Scientist: The target is a DUF4160 domain-containing protein from Bacteroidales.

Target sequence: MPEICRFFGIVIVMFADDHNPPHFHVKYGNHRALVGINSEVIRGQLPLRVVKLVSQWLDLHRDELMENWERLQRGEELMGIEPLK

Starting binder: DNKSNMSKEEARVFVLEHIAIGREMLSEFVSEYDKGKLSIDEANRRADAFQKVVWYASSYVAYPEVKKILQDAADEIGDGFLDIIEDLIANQ

This is the structural model for those sequences.
Amino acid sequence: MPEICRFFGIVIVMFADDHNPPHFHVKYGNHRALVGINSEVIRGQLPLRVVKLVSQWLDLHRDELMENWERLQRGEELMGIEPLK
Amino acid sequence: DNKSNMSKEEARVFVLEHIAIGREMLSEFVSEYDKGKLSIDEANRRADAFQKVVWYASSYVAYPEVKKILQDAADEIGDGFLDIIEDLIANQ
Repeated sequence: MPEICRFFGIVIVMFADDHNPPHFHVKYGNHRALVGINSEVIRGQLPLRVVKLVSQWLDLHRDELMENWERLQRGEELMGIEPLK
Repeated sequence: DNKSNMSKEEARVFVLEHIAIGREMLSEFVSEYDKGKLSIDEANRRADAFQKVVWYASSYVAYPEVKKILQDAADEIGDGFLDIIEDLIANQ
């Protein structure tokens, strides 16, 4: 349910979370991190090449990510987002 | 599939076996790329399959130093996948 996208072994997840600015979670191997949708601040550890790919994807889909964040706060279903191609 | 069943030495062997599987997966991935047969969609599937091997192996290991062996190797192998993926993206 919380998975909204996956590409190249990178998994993007969004959880209901009432204490942080808009963000999503990234899983890659054993690495876990939170990424701010607008700030792009990363909390956790990701290999630099993964950061590059996630940043590219985020730049393409920021509005969709913000919409999903707002839907989540309203208790609505999340929409899947297109993978990086 | 008892995730906490193994001794440290058993966990080390298990991890090394799965690292070897990952290296084989990378070798095949590189081969397909070199032949010009690797699409972005297939690269996505193969990279995802490799990460599933990592997640599977990681789920059976409780020992921090053994997890680190897996993580370091997985990052090295993963870089091999990402090198090719970055090239495929740049050339589409």

Colleague: All structures and outcomes here are computed predictions, plausible but unverified by measurement.

Scientist: The first mutant makes replacements Q51M and Q71F. Binder Gln51 touches target Gly9 and hydrogen-bonds to Tyr28 and the Gly29 backbone; binder Gln71 touches target Asn30 and His31. Gain, loss, or wash?

Colleague: A large predicted gain, so this becomes the reference. Met51 lies against target Gly9, Tyr28 and Gly29, and Phe71 against Gly29 and Asn30. Glycines leave backbone exposed, which these nonpolar side chains may cover well.

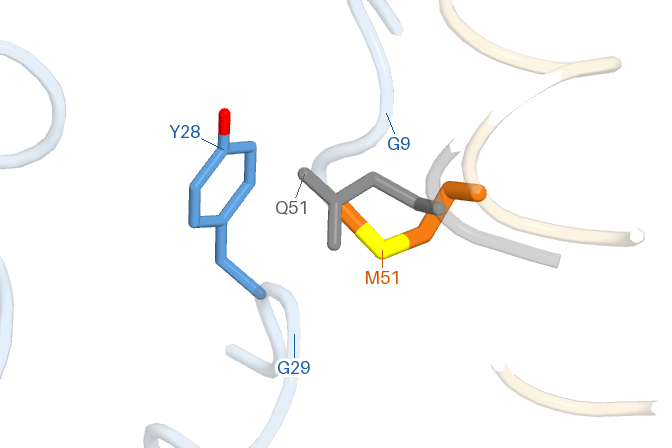
Q51M beside target Gly9, Tyr28 and Gly29, with the old side chain gray, the new orange and the target blue. In every panel, a dashed line is a polar contact in that particular model; a bond that most other predictions lack is treated as absent in the text.

Scientist: Binder Asp48 forms a salt bridge with target Arg6. With D48E, plus F71M at the new phenylalanine, is the binder stronger or weaker?

Colleague: Much weaker, by prediction. Glu48 keeps the bridge and hydrogen-bonds to target Gly9's backbone, but Met71 and Met51 both lose target Gly29. The flat ring may be missed.

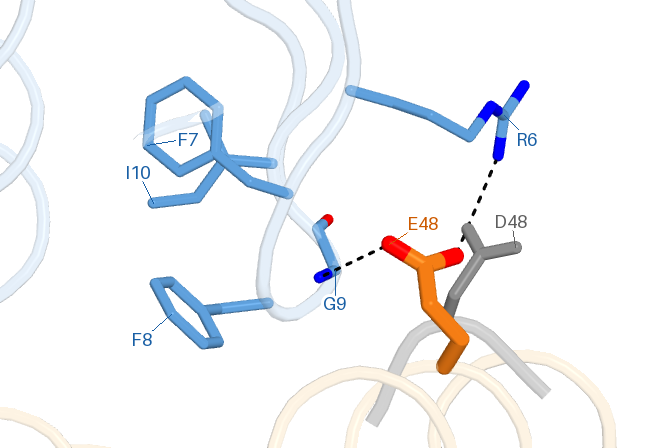
D48E beside target Arg6 and Gly9.

Scientist: Binder Trp55 touches target Val11 and Lys27 through Gly29, and binder Asp75 hydrogen-bonds to target His31. Are W55L, F71Y and D75Q an improvement?

Colleague: No, a large predicted regression, with no reliable placement on the target. Leucine cannot make tryptophan's hydrogen bond to target Gly29's backbone, but the cause is unresolved.

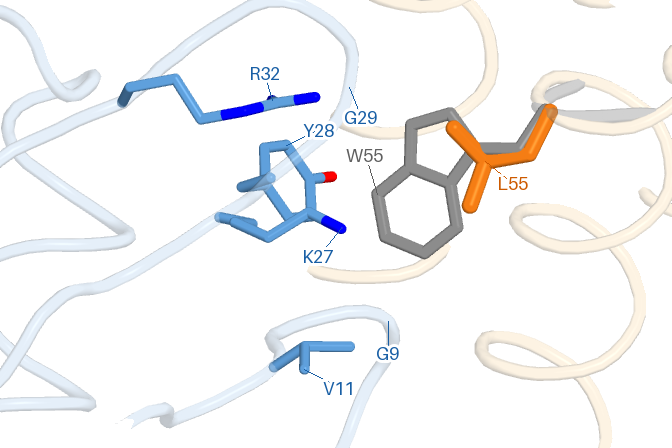
W55L overlaid on the reference pose, near target Val11, Tyr28 and Gly29.

Scientist: Do F71L, D75M and L82A weaken or strengthen the grip? The old residues touch target Gly29 and Asn30, His31, and Arg49, respectively.

Colleague: They greatly weaken the modelled grip, leaving the arrangement uncertain. Losing a ring, a hydrogen bond and leucine's bulk could each contribute.

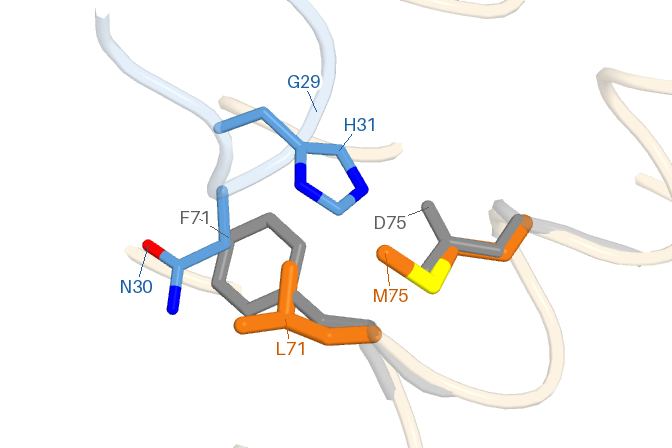
D75M and F71L overlaid on the reference pose, near target Gly29, Asn30 and His31.

Scientist: D48W replaces target Arg6's partner, and Q92E a glutamine hydrogen-bonded to target Lys85's backbone. Do they cost us anything?

Colleague: Yes, predicted binding drops sharply, and no clear pose emerges. Possibly both hurt: tryptophan cannot form a salt bridge, and glutamate lacks glutamine's hydrogen-bond donor.

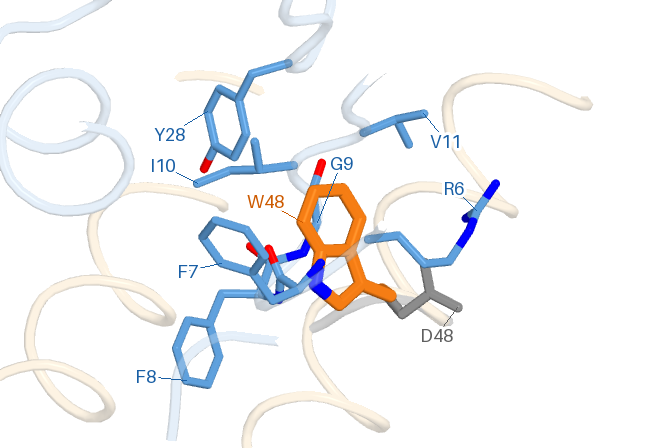
D48W overlaid on the reference pose, near target Arg6, Phe8 and Gly9.

Scientist: Binder Ile85 rests against target Phe8. Does I85M make a better binder, alongside M51N by target Tyr28 and Q92Y by target Lys85?

Colleague: No, a far worse one in the model, without trustworthy contacts. Shorter, polar asparagine may cover methionine's patch poorly, though all three replacements are suspects.

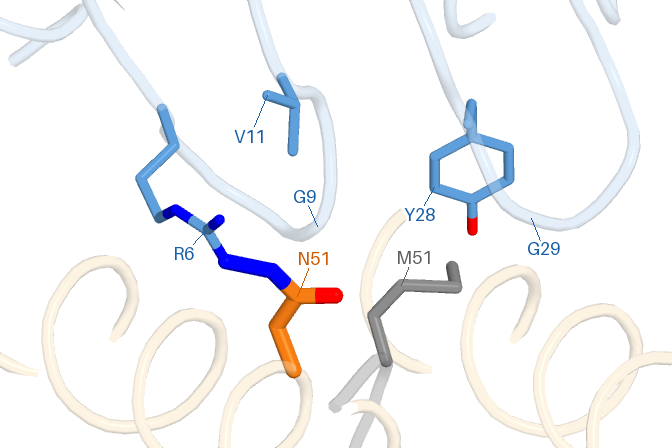
M51N beside target Gly9, Tyr28 and Gly29.

Scientist: Quick check on F71Y and I85T, where phenylalanine meets target Gly29 and Asn30, and isoleucine meets target Phe8: gain, loss, or wash?

Colleague: A large predicted loss. Both keep their partners, so the contacts don't explain it. Each adds a hydroxyl, which may be costly to bury.

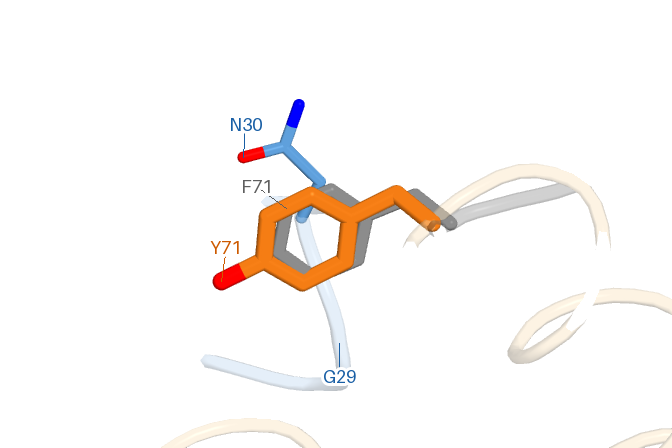
F71Y beside target Gly29 and Asn30.

Scientist: Binder Asp79 and Asp83 form salt bridges with target Arg49, which binder Leu82 also touches. Is the D79W, L82F, D83Y mutant stronger or weaker than the reference?

Colleague: It is expected to be far weaker, and its position is uncertain. Aromatic rings remove the charge pairing and may crowd the arginine.

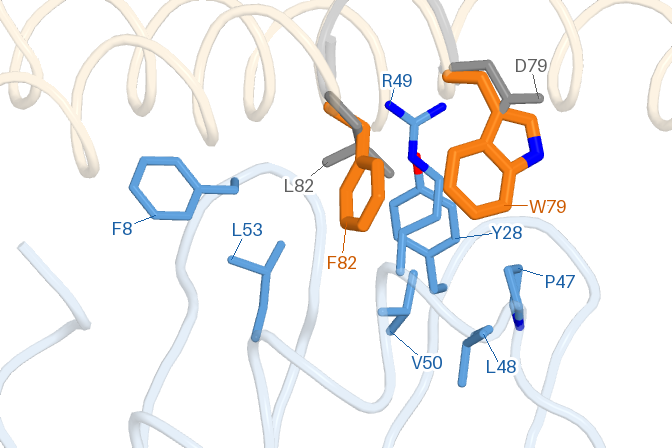
L82F and D79W overlaid on the reference pose, near target Tyr28, Arg49 and Leu53.

Scientist: D75L and I85L change the partners of target His31 and Phe8. Is that an improvement?

Colleague: No, a steep predicted decline, with no dependable pose. Leucine cannot hydrogen-bond to the histidine, and its branching may suit Phe8 less than isoleucine's.

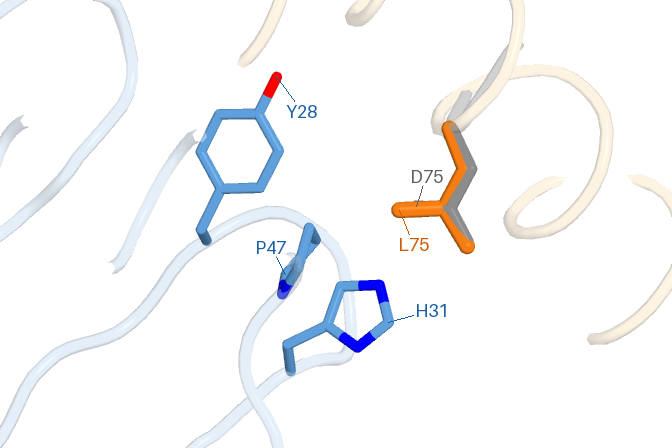
D75L overlaid on the reference pose, near target Tyr28 and His31.

Scientist: W55F and F71Y alter two rings that touch target Gly29. Does the grip loosen or tighten?

Colleague: The computed grip loosens greatly. Phe55 makes no lasting contact and binder Met51 loses Gly29, while Tyr71 keeps phenylalanine's partners. Either the smaller ring or the added hydroxyl could be responsible.

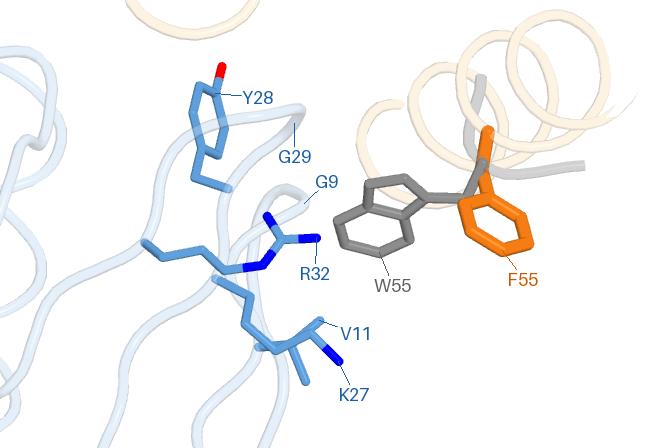
W55F beside target Val11, Tyr28 and Gly29.

Scientist: Binder Lys3 has no steady target partner, Trp55 covers target Val11 and its neighbours, and Glu86 pairs with target Arg49. Do K3Y, W55D and E86L cost us anything?

Colleague: No, predicted binding improves, and all three enter the reference. Tyr3 and Asp55 make no steady contact, but Leu86 nestles against target Arg49, Lys52 and Leu53, and binder Leu82 gains target Tyr28 and Leu53. Nonpolar packing along that target helix probably outweighs losing tryptophan.

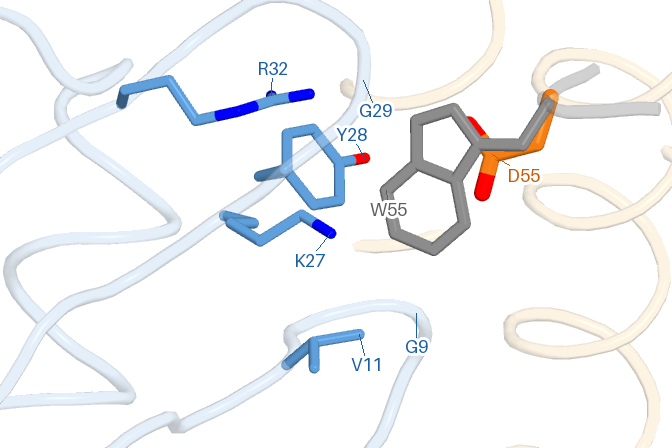
W55D beside target Val11, Tyr28 and Gly29.

Scientist: Do F71L, D75E and I85V make a better binder? The old residues meet target Gly29 and Asn30, His31, and Phe8, respectively.

Colleague: No, a much worse one, by prediction. Glu75 keeps the hydrogen bond, and Val85 touches target Phe8 and Leu53. However, Leu71 loses Gly29 and Glu75 no longer lies against His31, so poorer coverage of that target stretch may matter.

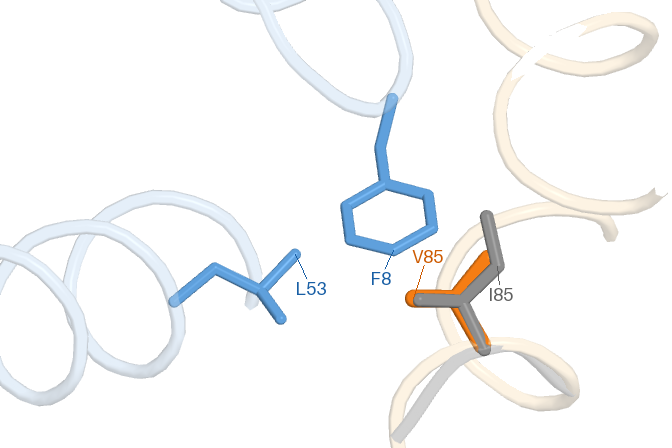
I85V beside target Phe8 and Leu53.

Scientist: Binder Ile40 touches target Phe8 and Lys85, and binder Ala47 also meets Phe8. I40V with A47G: gain, loss, or wash?

Colleague: A predicted loss. Val40 keeps both partners, but Gly47 only grazes target Phe8 and Gly9. Smaller residues probably enclose the ring less well, and glycine can destabilize a helix.

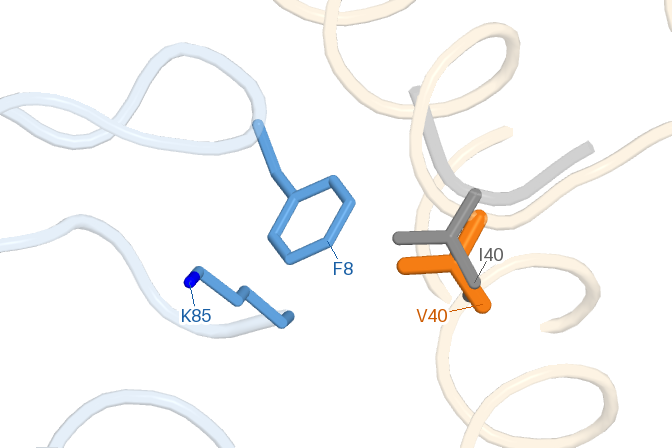
I40V beside target Phe8 and Lys85.

Scientist: Binder Asp55 lacks a steady partner, while Ile89 touches target Phe8 and Leu84. Is the D55W, I89L mutant stronger or weaker?

Colleague: Stronger in the model, and it becomes the reference. Trp55 again covers target Val11, Tyr28 and Gly29, hydrogen-bonding to the glycine's backbone, while Leu89 trades target Phe8 for Lys85. The tryptophan plausibly helps, but its share cannot be separated.

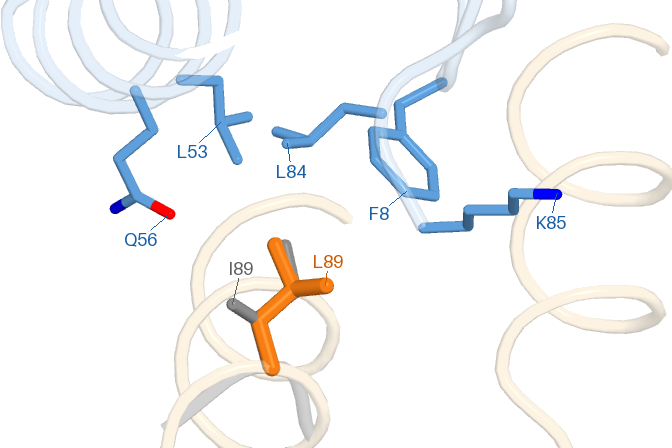
I89L beside target Phe8, Leu84 and Lys85.

Scientist: W55S removes that tryptophan, and L86W replaces the leucine against target Arg49, Lys52 and Leu53. Any improvement?

Colleague: No, a large predicted regression, without a credible pose. An earlier mutant improves despite losing binder Trp55, so crowding at position 86 may contribute here.

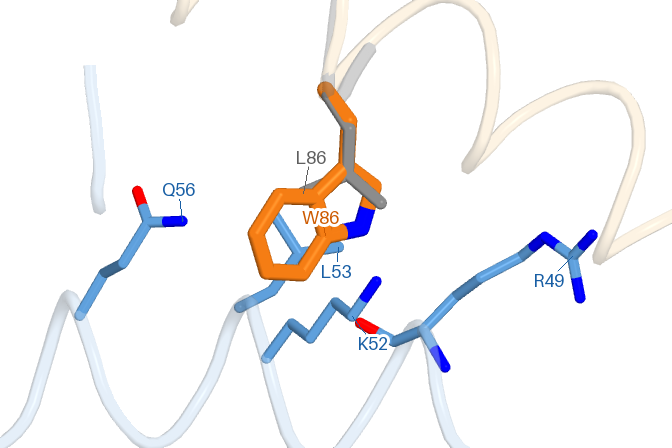
L86W overlaid on the reference pose, near target Arg49, Lys52 and Leu53.

Scientist: Binder Met51 covers target Gly9, Tyr28 and Gly29, and Leu89 touches target Leu84 and Lys85. Do M51Q and L89M weaken or strengthen the grip?

Colleague: They weaken the predicted grip greatly. Gln51 recovers its hydrogen bonds, and Met89 touches target Phe8, Leu53 and Leu84. Those bonds may not repay stripping water from glutamine, though Met89 could also hurt.

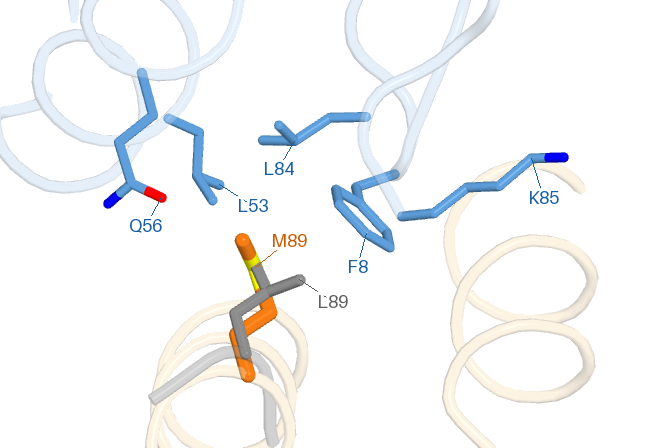
L89M beside target Phe8, Leu53 and Leu84.

Scientist: D79P and D83N replace both aspartates paired with target Arg49. Is there a cost?

Colleague: Yes, a heavy one in computed binding, and the placement becomes unreliable. Likely causes are the lost charges and proline distorting the binder's helix.

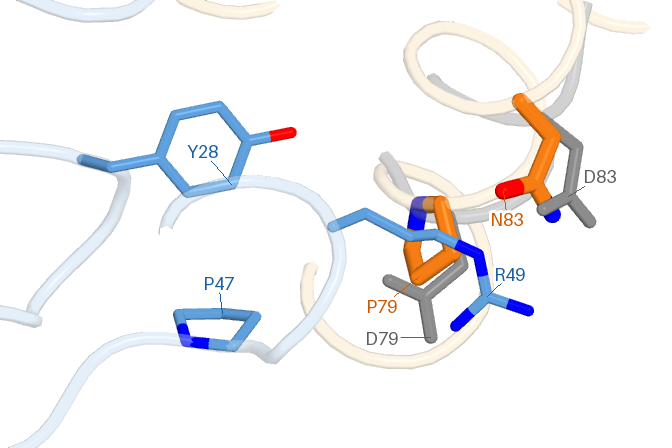
D79P and D83N overlaid on the reference pose, near target Arg49.

Scientist: Which design is best overall?

Colleague: The reference carrying K3Y, Q51M, Q71F, E86L and I89L, with Trp55 restored. It is predicted to bind far better than the start, with a confidently modelled interface.

Final sequence: DNYSNMSKEEARVFVLEHIAIGREMLSEFVSEYDKGKLSIDEANRRADAFMKVVWYASSYVAYPEVKKILFDAADEIGDGFLDIILDLLANQ

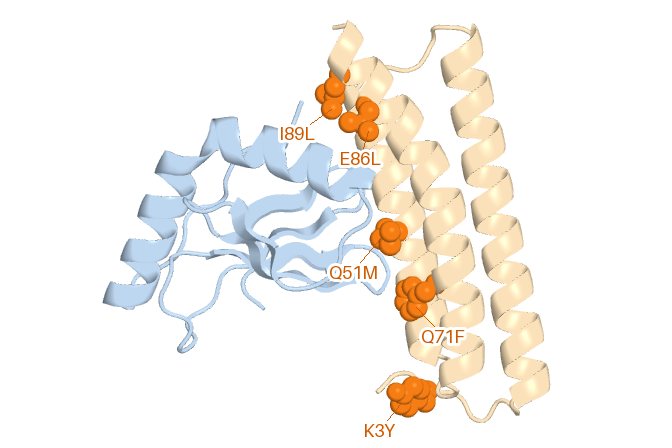
The final complex, with the target pale blue, the binder pale orange and side chains differing from the start as orange spheres.

Scientist: What does this target want from a binder?

Colleague: The predictions favor nonpolar cover in three areas. Binder Met51, Trp55 and Phe71 lie around target Tyr28, Gly29 and Asn30. Binder Ile40, Ala47 and Ile85 enclose target Phe8, with binder Leu89 nearby. Binder Leu82 and Leu86 meet the target helix at Arg49 and Leu53. Around these patches, they favor binder aspartates: Asp48 for target Arg6, Asp75 for His31, and Asp79 and Asp83 for Arg49.

They disfavor replacing binder Phe71, putting polar side chains at 51 or 85, shrinking residues around target Phe8, and placing bulky rings or removing the aspartates beside target Arg49. Every mutant combines replacements, so each preference remains an inference.